Variants of an antibody Fv against a DUF211 domain-containing protein

The starting design was an antibody Fv modelled against a DUF211 domain-containing protein from the TACK group. No experiment lies behind this account: every structure and every effect on binding is a computational prediction.

Target sequence: MSSRKPSIKRILLDVLKPREIPTIEISKKICEIDGISNVTVVVTEVDARTETLKVTIRGEDICYEKVASTLQEGGCVVRSVDEVEVGMQ

Starting design, numbered sequentially along each chain: VH: EVQLVQSGAEVKKPGSSVKVSCKASGGTFSNYRFSWVRQAPGQGLEWMGVIYPLLGSTNYAQKFQGRVTITADESTSTAYMELSSLRSEDTAVYYCARDPYLASEDLTVYWGQGTLVTVSS VL: NFMLTQPHSVSESPGKTVTISCTRSSGNIEDYYVQWYQQRPGSAPTTVIYENSERASGVPDRFSGSIDSSSNSASLTISGLKTEDEADYYCQSHETFNNPNVFGGGTKLTVL

Backbone model:
Amino acid sequence: MSSRKPSIKRILLDVLKPREIPTIEISKKICEIDGISNVTVVVTEVDARTETLKVTIRGEDICYEKVASTLQEGGCVVRSVDEVEVGMQ
Amino acid sequence: EVQLVQSGAEVKKPGSSVKVSCKASGGTFSNYRFSWVRQAPGQGLEWMGVIYPLLGSTNYAQKFQGRVTITADESTSTAYMELSSLRSEDTAVYYCARDPYLASEDLTVYWGQGTLVTVSS
Amino acid sequence: NFMLTQPHSVSESPGKTVTISCTRSSGNIEDYYVQWYQQRPGSAPTTVIYENSERASGVPDRFSGSIDSSSNSASLTISGLKTEDEADYYCQSHETFNNPNVFGGGTKLTVL
């Protein structure tokens, strides 16, 4: 009997993004990570130097650390994990 | 007053490494990001990479992946660039530049004075 | 990866207007910020334009930046040319995280 394990199916992030990084390119870059099938980004606030994003990531066995490191390489700040959906595989 | 003061000129042998410093004043260090740009004699500007001191993360041009390391020390307000396995074609003036970031109050990009690195046998 | 292409040189007489182009090879110019830098011989670069069209502090209003989506290019326009404007000019833009910053090849401006 193979072990069942919990995996992240969906995660909602609150992200602070520098102005210079296009929202579309961030979305594509995240979506290229193995296990991710969909990325939805909503811009909730625009300031002189930043944009605040709600990033919904859907997939199978999402690796949060890979998502976070990808965002941080672009200078984005993950402020909070607002929602997580976990399921058994 | 914004100043970026770089370390002095260096002469290096092929195969060695060089580490250039860039001391920044005139603002809170982690409110900015720092890029390194080089210019070979008679040539244009070539971007090498960037550090985000707030996050500790870096991004390097593909050409320099594996040879360049960019670091920052907030306690001394200093960014560093180290280039290893030097070759004669690495002879250039190396510049640091301070860019706006998330909490920046000054949107101007400021440049250091440049550091000449000469690689010769 | 993308490239930014500039003319190698431009020249114009004092008091006239010159435009230096910067054409992006892939991706839409309008989706990314463009900076312009001036470099006089023997000196470090200085910022002229940031964020497509914003003048850096102390830059005269005869310097202006613009973008043109139809030609996928940015332009630096210098009106009322002065001999002190003689310098090399570089455009700079970015892309994704893996290669976020690229400089154009530079344009030598001669004021005759």
């Amino acid at each position: 009997m193979s072990s069942r394990k919990p995996s992240i199916k969906r995660i909602l992030l609150d992200v602070l993004k520098p102005r210079e990084i296009p929202t579309i390119e961030i979305s594509k870059k995240i979506c290229e990570i193995d296990g991710i099938s969909n990325v939805t980004v909503v811009v909730t606030e625009v300031d002189a130097r930043t944009e605040t994003l709600k990033v919904t990531i859907r997939g199978e066995d999402i690796c949060y650390e890979k998502v976070a490191s990808t965002l941080q390489e672009g200078g984005c700040v993950v402020r909070s994990v607002d929602e997580v959906e976990v399921g058994m595989q | 007053e914004v100043q970026l003061v770089q370390s002095g000129a260096e002469v290096k042998k092929p195969g060695s490494s060089v580490k250039v410093s860039c001391k920044a004043s005139g603002g809170t260090f982690s409110n900015y990001r720092f890029s390194w740009v080089r210019q070979a004699p008679g040539q244009g500007l070539e971007w090498m990479g960037v550090i985000y001191p707030l996050l500790g993360s870096t991004n390097y041009a593909q050409k320099f992946q594996g040879r360049v390391t960019i670091t920052a020390d907030e306690s001394t307000s200093t960014a560093y660039m180290e280039l290893s396995s030097l070759r004669s074609e690495d002879t250039a003036v190396y510049y640091c530049a301070r860019d706006p970031y998330l909490a920046s109050e000054d949107l101007t990009v400021y440049w250091g004075q440049g550091t000449l690195v000469t690689v010769s046998s | 990866n993308f490239m930014l292409t500039q003319p190698h040189s431009v020249s114009e007489s004092p008091g006239k207007t010159v435009t230096i182009s910067c054409t992006r090879s892939s991706g839409n110019i309008e989706d990314y910020y463009v900076q312009w830098y001036q470099q006089r011989p023997g000196s470090a670069p200085t910022t002229v334009i940031y964020e497509n069209s914003e003048r850096a502090s102390g830059v005269p209003d005869r310097f202006s930046g613009s973008i043109d989506s139809s030609s996928n290019s940015a332009s630096l326009t210098i009106s009322g040319l002065k001999t002190e404007d003689e310098a090399d000019y570089y455009c700079q833009s970015h892309e994704t995280f893996n290669n976020p910053n690229v400089f154009g090849g530079g344009t030598k401006l001669t004021v005759l």

In CDR-H3, heavy Tyr101 lay against target Pro18 and Gly75, and heavy Leu102 against target Leu16, Pro18 and Thr50. CDR-H2 covered target Gln72, Gly74 and Gly75, while heavy Arg33 formed a salt bridge with target Glu20. In CDR-L3, light Phe97 rested on the target's helical residues Ile26, Lys29, Thr70, Glu73 and Gly74. Each step mutated the best design so far, the incumbent, and was compared with it.

Step 1, heavy Y52R with light T96Y and F97L, came out behind in the prediction. Heavy Tyr52 had covered target Gly74 and Gly75, light Thr96 had touched target Glu25, and light Phe97 had lain on the helices. The variant could not be placed reliably, so the cost of removing two aromatic rings from those surfaces was only an inference.

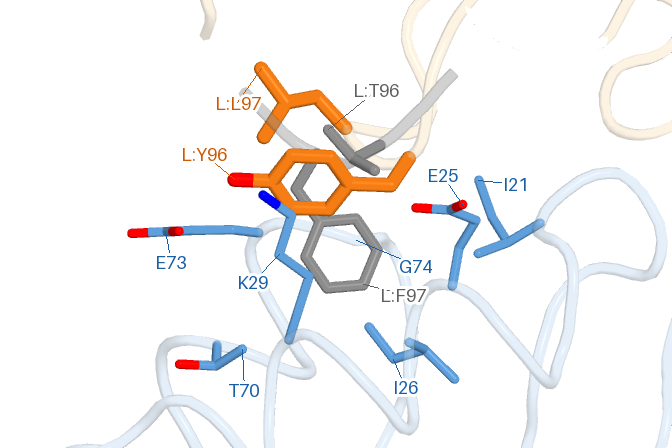
Light F97L and T96Y near target Glu25, Ile26 and Lys29, with old side chains in gray, new ones in orange and target residues in blue. Dashes in these pictures mark polar contacts in a single prediction; the text goes by what most predictions agree on, which may be fewer bonds.

Step 2 combined heavy R33K and L102P with light F97W and was predicted to weaken binding. No dependable binding geometry emerged. Lysine kept the charge that had paired with target Glu20, though with a different reach, while proline shortened the side chain facing target Leu16 and constrained the loop. No single mutation could be blamed.

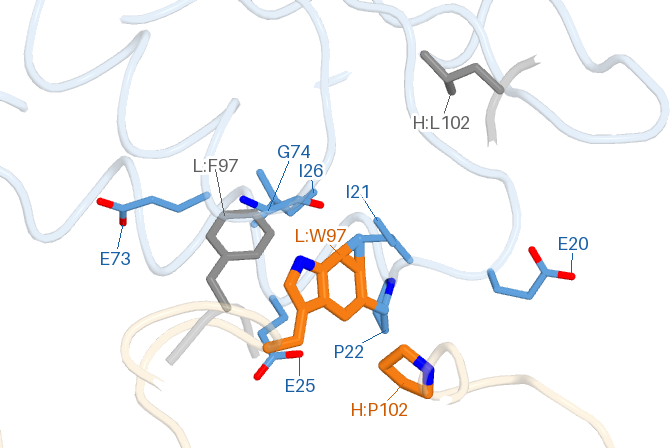
Light F97W and heavy L102P, shown with target Ile21, Ile26 and Glu73.

For step 3, heavy Y101V and L102F with light F97Y, the predicted effect was strongly negative. Valine could not reproduce the ring or hydroxyl of heavy Tyr101, which had hydrogen-bonded to the backbone of target Gly75. The other mutations enlarged side chains already in contact, but the placement was too uncertain to show any crowding.

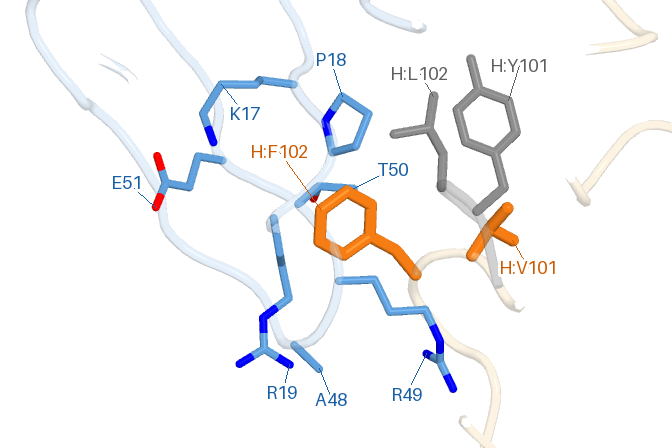
Heavy L102F and Y101V, laid onto the earlier design's pose, near target Pro18, Arg49 and Thr50.

Step 4 introduced heavy Y52I and L102P with light H94Y and was far inferior by the score. Light His94 had hydrogen-bonded to the backbone of target Glu20, and a longer tyrosine may not have fitted there. With two heavy-chain contacts also altered and no trustworthy pose, the cause stayed open. The starting design remained the incumbent.

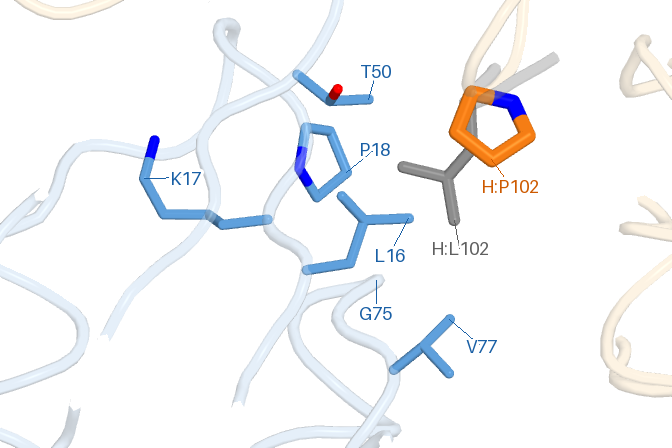
Heavy L102P beside target Leu16, Pro18 and Thr50.

Step 5, heavy L107N with light E51D and F97W, was predicted to strengthen binding. Heavy Asn107 stayed against target Arg49 and added a hydrogen bond to it. In CDR-L2, light Glu51 had made no steady contact, whereas the shorter Asp51 formed salt bridges with target Arg19 and Arg49. Light Trp97 kept target Lys29, Thr70 and Gly74 and traded Ile26 and Glu73 for Ile21 and Glu25. Polar partners for the arginines and a broader ring on the helices were both plausible gains, though their shares could not be separated. All three mutations were carried forward.

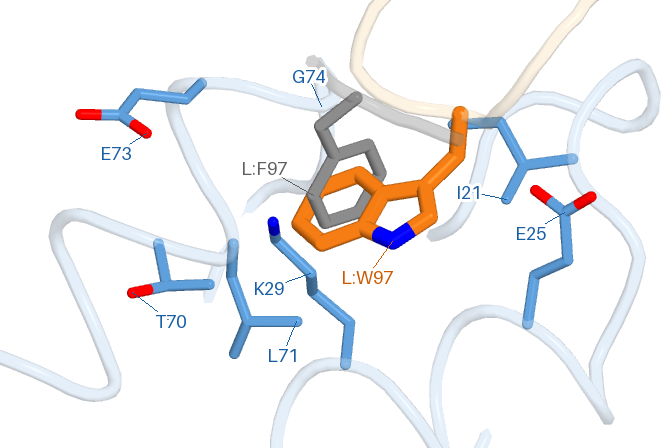
Light F97W among target Ile21, Glu25, Lys29, Thr70 and Gly74.

Step 6 paired heavy P100T with heavy Y101F and came out far behind in the prediction. Heavy Pro100 had leaned on target Arg49 and may have held CDR-H3 in shape. Phenylalanine kept the neighbouring ring but lacked a hydroxyl to offer target Gly75. Either loss could have mattered, and the model settled on no clear pose.

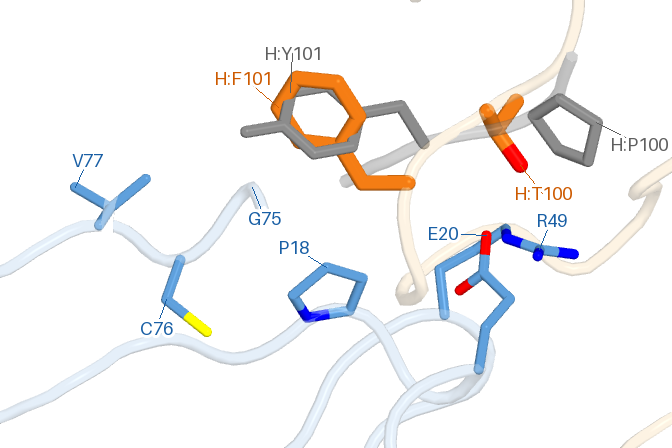
Heavy Y101F and P100T, superimposed on the earlier design's pose, with target Pro18, Arg49 and Gly75.

Step 7, heavy Y101K with light E95L, was expected to hurt badly. The new contacts could not be read with confidence. Light Glu95 had no stable target partner, so suspicion fell more on exchanging the ring against target Pro18 for a flexible, charged chain.

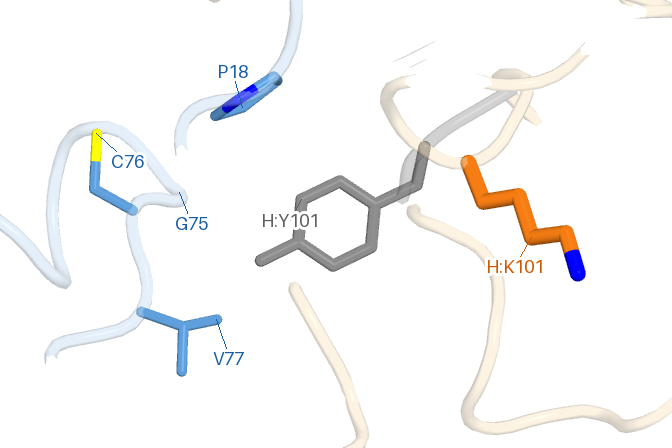
Heavy Y101K, overlaid on the earlier design's pose, near target Pro18, Gly75 and Val77.

Step 8, heavy N59R with light E95G, came out ahead in the prediction. In CDR-H2, heavy Asn59 had only grazed target Glu73, while the longer arginine hydrogen-bonded to its backbone. Light Gly95 brushed target Pro22 and may have let CDR-L3 relax. Elsewhere, heavy Arg33 gained packing against target Glu20 as light Y33's side chain lost it, and light Trp97 left target Glu25. Both mutations entered the incumbent, with the credit undivided.

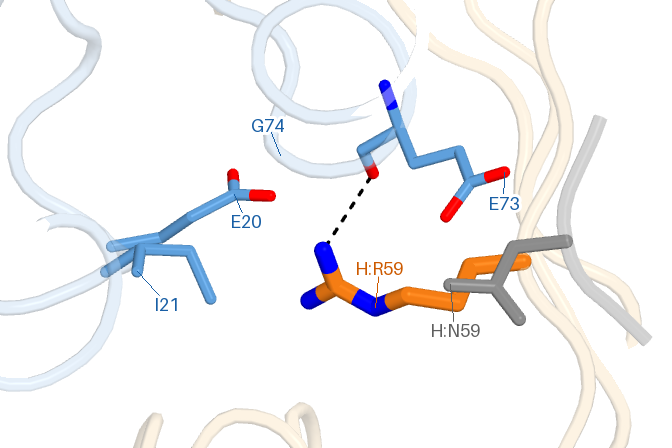
Heavy N59R alongside target Glu73 and Gly74.

Step 9 made heavy Y101L alone and was predicted to weaken binding greatly. The variant had no reliable pose. Hydrophobic bulk was apparently not enough here, which suggested that the flat ring against target Pro18, the hydrogen bond to target Gly75, or both were needed.

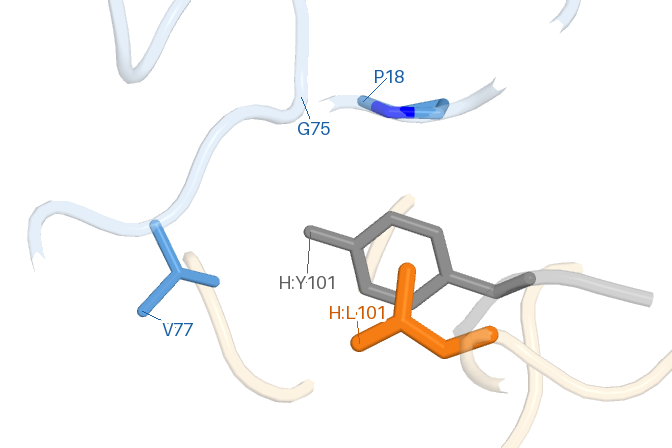
Heavy Y101L with target Pro18, Gly75 and Val77.

In step 10, heavy R59K, the predicted effect was positive. Lysine gave up the backbone hydrogen bond to target Glu73 and lay against that residue instead. Heavy Leu102 reached target Val77, light Tyr33 hydrogen-bonded to the backbone of target Ala48, light Tyr32 shifted from target Pro22 to Glu20, and light Thr96 lost target Glu25. A slimmer positive side chain beside the glutamate may have let the whole interface settle. Heavy Lys59 was kept.

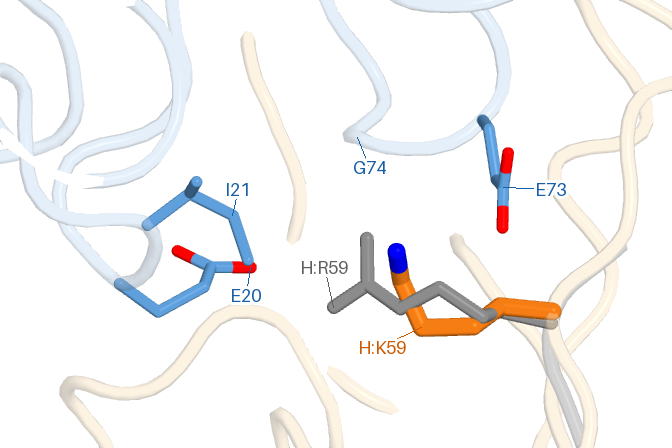
Heavy R59K next to target Glu73 and Gly74.

Step 11, heavy Y52I and Y101I, was far inferior by the score. Both tyrosines had lain over target Gly75, and heavy Tyr52 over Gly74 too. Glycines leave backbone exposed, which probably suited flat rings better than branched isoleucines, although the variant's placement was unresolved.

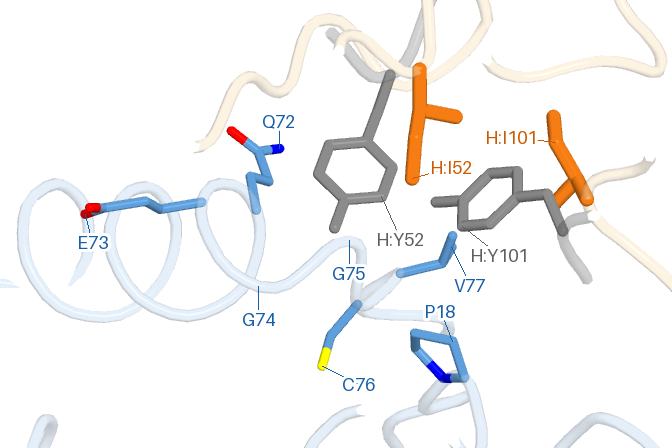
Heavy Y101I and Y52I, laid onto the earlier design's pose, around target Pro18, Gly74 and Gly75.

Step 12 joined heavy Y52L to light T96F, and the predicted effect was sharply negative. Light Thr96 had only skimmed target Glu20, Ile21 and Pro22. Phenylalanine may have been too large there, or leucine a poor cover for the target glycines. Without a credible pose, the two explanations could not be told apart.

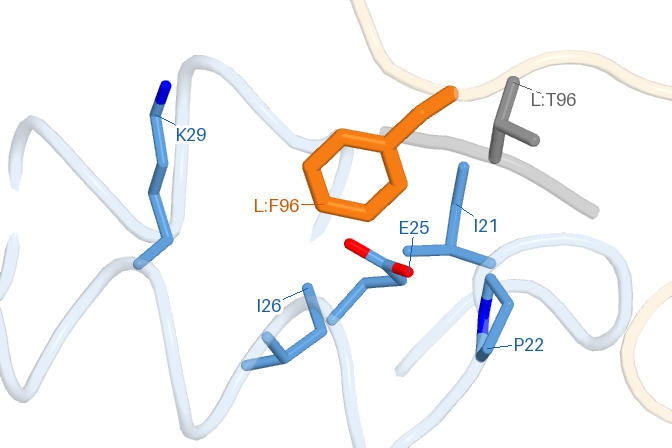
Light T96F near target Ile21, Pro22 and Glu25.

Step 13, heavy K59N, P100D and L102M, was expected to hurt. Heavy Asn59 touched target Glu73 and hydrogen-bonded to its backbone. Heavy Asp100 scarcely met target Arg49 despite its opposite charge, and heavy Met102 held target Leu16, Pro18 and Thr50 but lost Val77. The lost packing may have outweighed the added hydrogen bond.

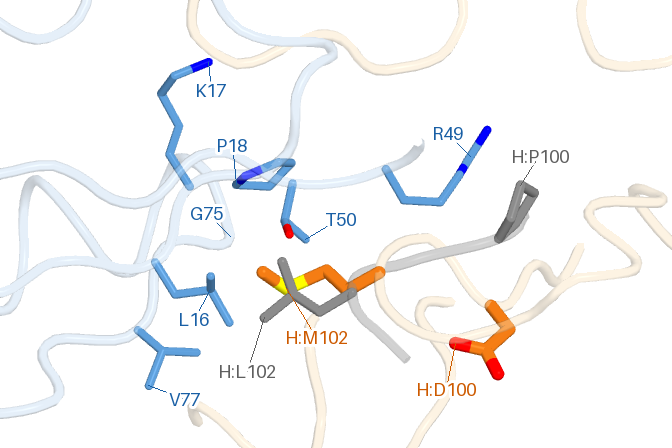
Heavy L102M and P100D with target Leu16, Pro18, Arg49 and Val77.

Step 14, the single mutation heavy L102S, fell far behind in the prediction. Leucine had covered target Leu16, Pro18, Thr50 and Val77, whereas serine made only glancing contact with Arg49 and Thr50. Target Arg49 gained a salt bridge with heavy Asp99 but also came close to the like charge of heavy Arg33. Heavy Tyr101 picked up target Val77, while heavy Tyr52, heavy Leu55 and light Tyr32 lost packing. A small polar residue seemed unable to fill this largely hydrophobic patch.

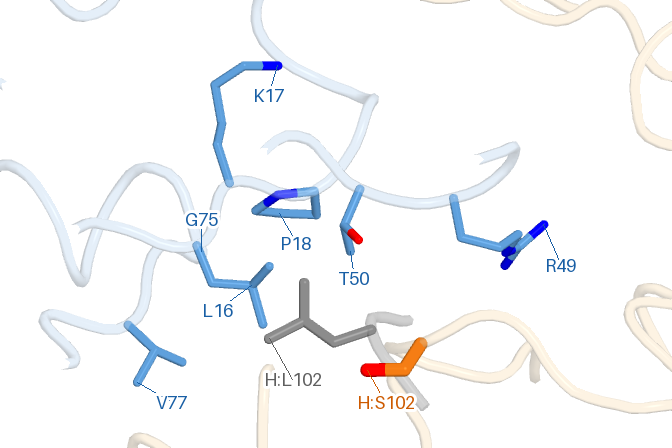
Heavy L102S among target Leu16, Pro18, Arg49, Thr50 and Val77.

Step 15 restored starting residues through heavy K59N and N107L and light W97F, and was inferior by the score. Heavy Asn59 exchanged packing on target Glu73 for a hydrogen bond to its backbone, heavy Leu107 still met target Arg49, and light Phe97 lost target Ile21. Contacts with target Val77 and Ala48 also disappeared. Gains elsewhere, including a salt bridge from light Asp51 to target Arg19, apparently did not compensate.

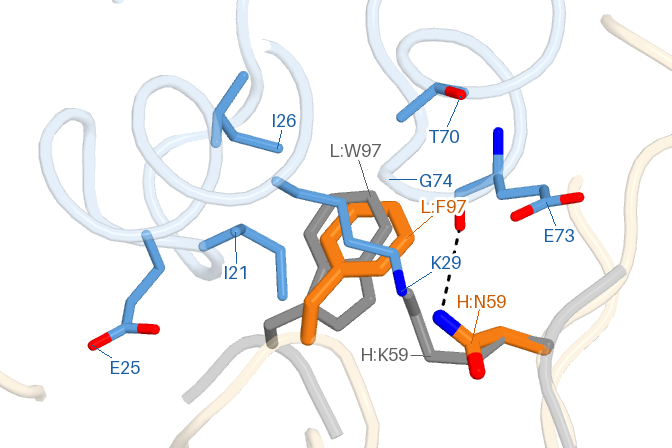
Light W97F and heavy K59N near target Ile21, Ile26, Lys29 and Glu73.

Step 16, light Y32L, Y33D and P100E, was predicted to weaken binding severely. Light Tyr32 had contacted target Glu20, light Tyr33 had engaged target Ala48 and Arg49, and light Pro100 had just reached target Ile21. Losing both rings and adding acids near target Glu20 were possible causes, but the complex was too uncertain to say.

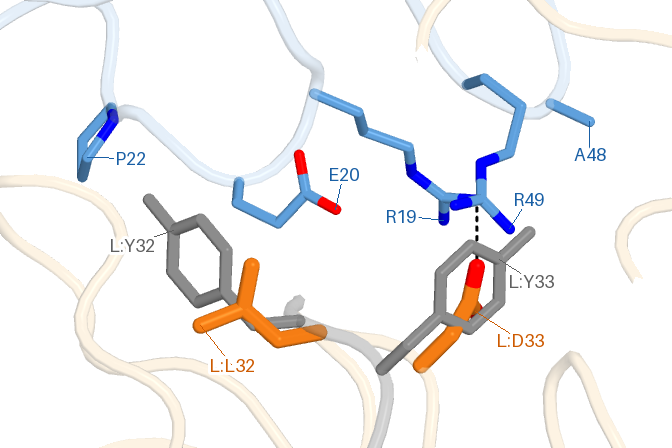
Light Y32L and Y33D with target Glu20, Ala48 and Arg49.

The best design overall was the incumbent from step 10, which came out far ahead of the start in the prediction and had a confidently modelled interface. It carried heavy N59K and L107N and light E51D, E95G and F97W. In its model, light Gly95 made a backbone-to-backbone hydrogen bond with target Glu20.

Final design: VH: EVQLVQSGAEVKKPGSSVKVSCKASGGTFSNYRFSWVRQAPGQGLEWMGVIYPLLGSTKYAQKFQGRVTITADESTSTAYMELSSLRSEDTAVYYCARDPYLASEDNTVYWGQGTLVTVSS VL: NFMLTQPHSVSESPGKTVTISCTRSSGNIEDYYVQWYQQRPGSAPTTVIYDNSERASGVPDRFSGSIDSSSNSASLTISGLKTEDEADYYCQSHGTWNNPNVFGGGTKLTVL

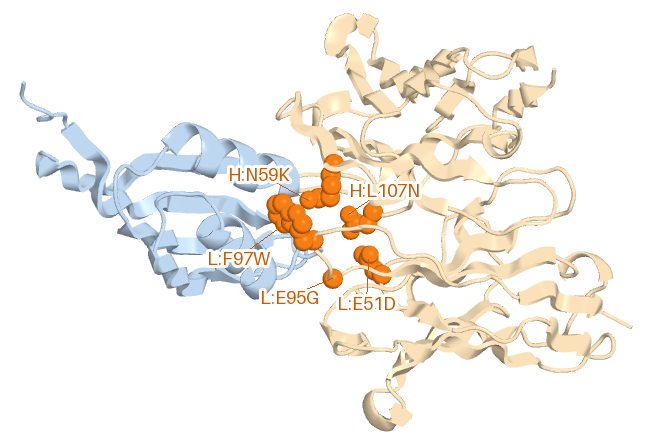
The whole final complex, with the target in pale blue, the binder in pale orange and side chains that differ from the start as orange spheres.

The predictions favored tyrosine at heavy 101 for target Pro18 and the Gly75 backbone, leucine at heavy 102 for the hydrophobic patch around target Leu16 and Val77, and lysine over arginine at heavy 59 beside target Glu73. Single mutations supported those choices. Grouped mutations pointed to tryptophan at light 97 on the helices, aspartate at light 51 and asparagine at heavy 107 around target Arg49, and glycine at light 95. They also favored keeping heavy Arg33 for target Glu20, heavy Tyr52 over the glycines, heavy Pro100, and light Tyr32 and Tyr33. The predictions weighed most clearly against replacing heavy Tyr101 or making heavy 102 small and polar, and every variant that exchanged an interface tyrosine for a non-aromatic residue came out behind.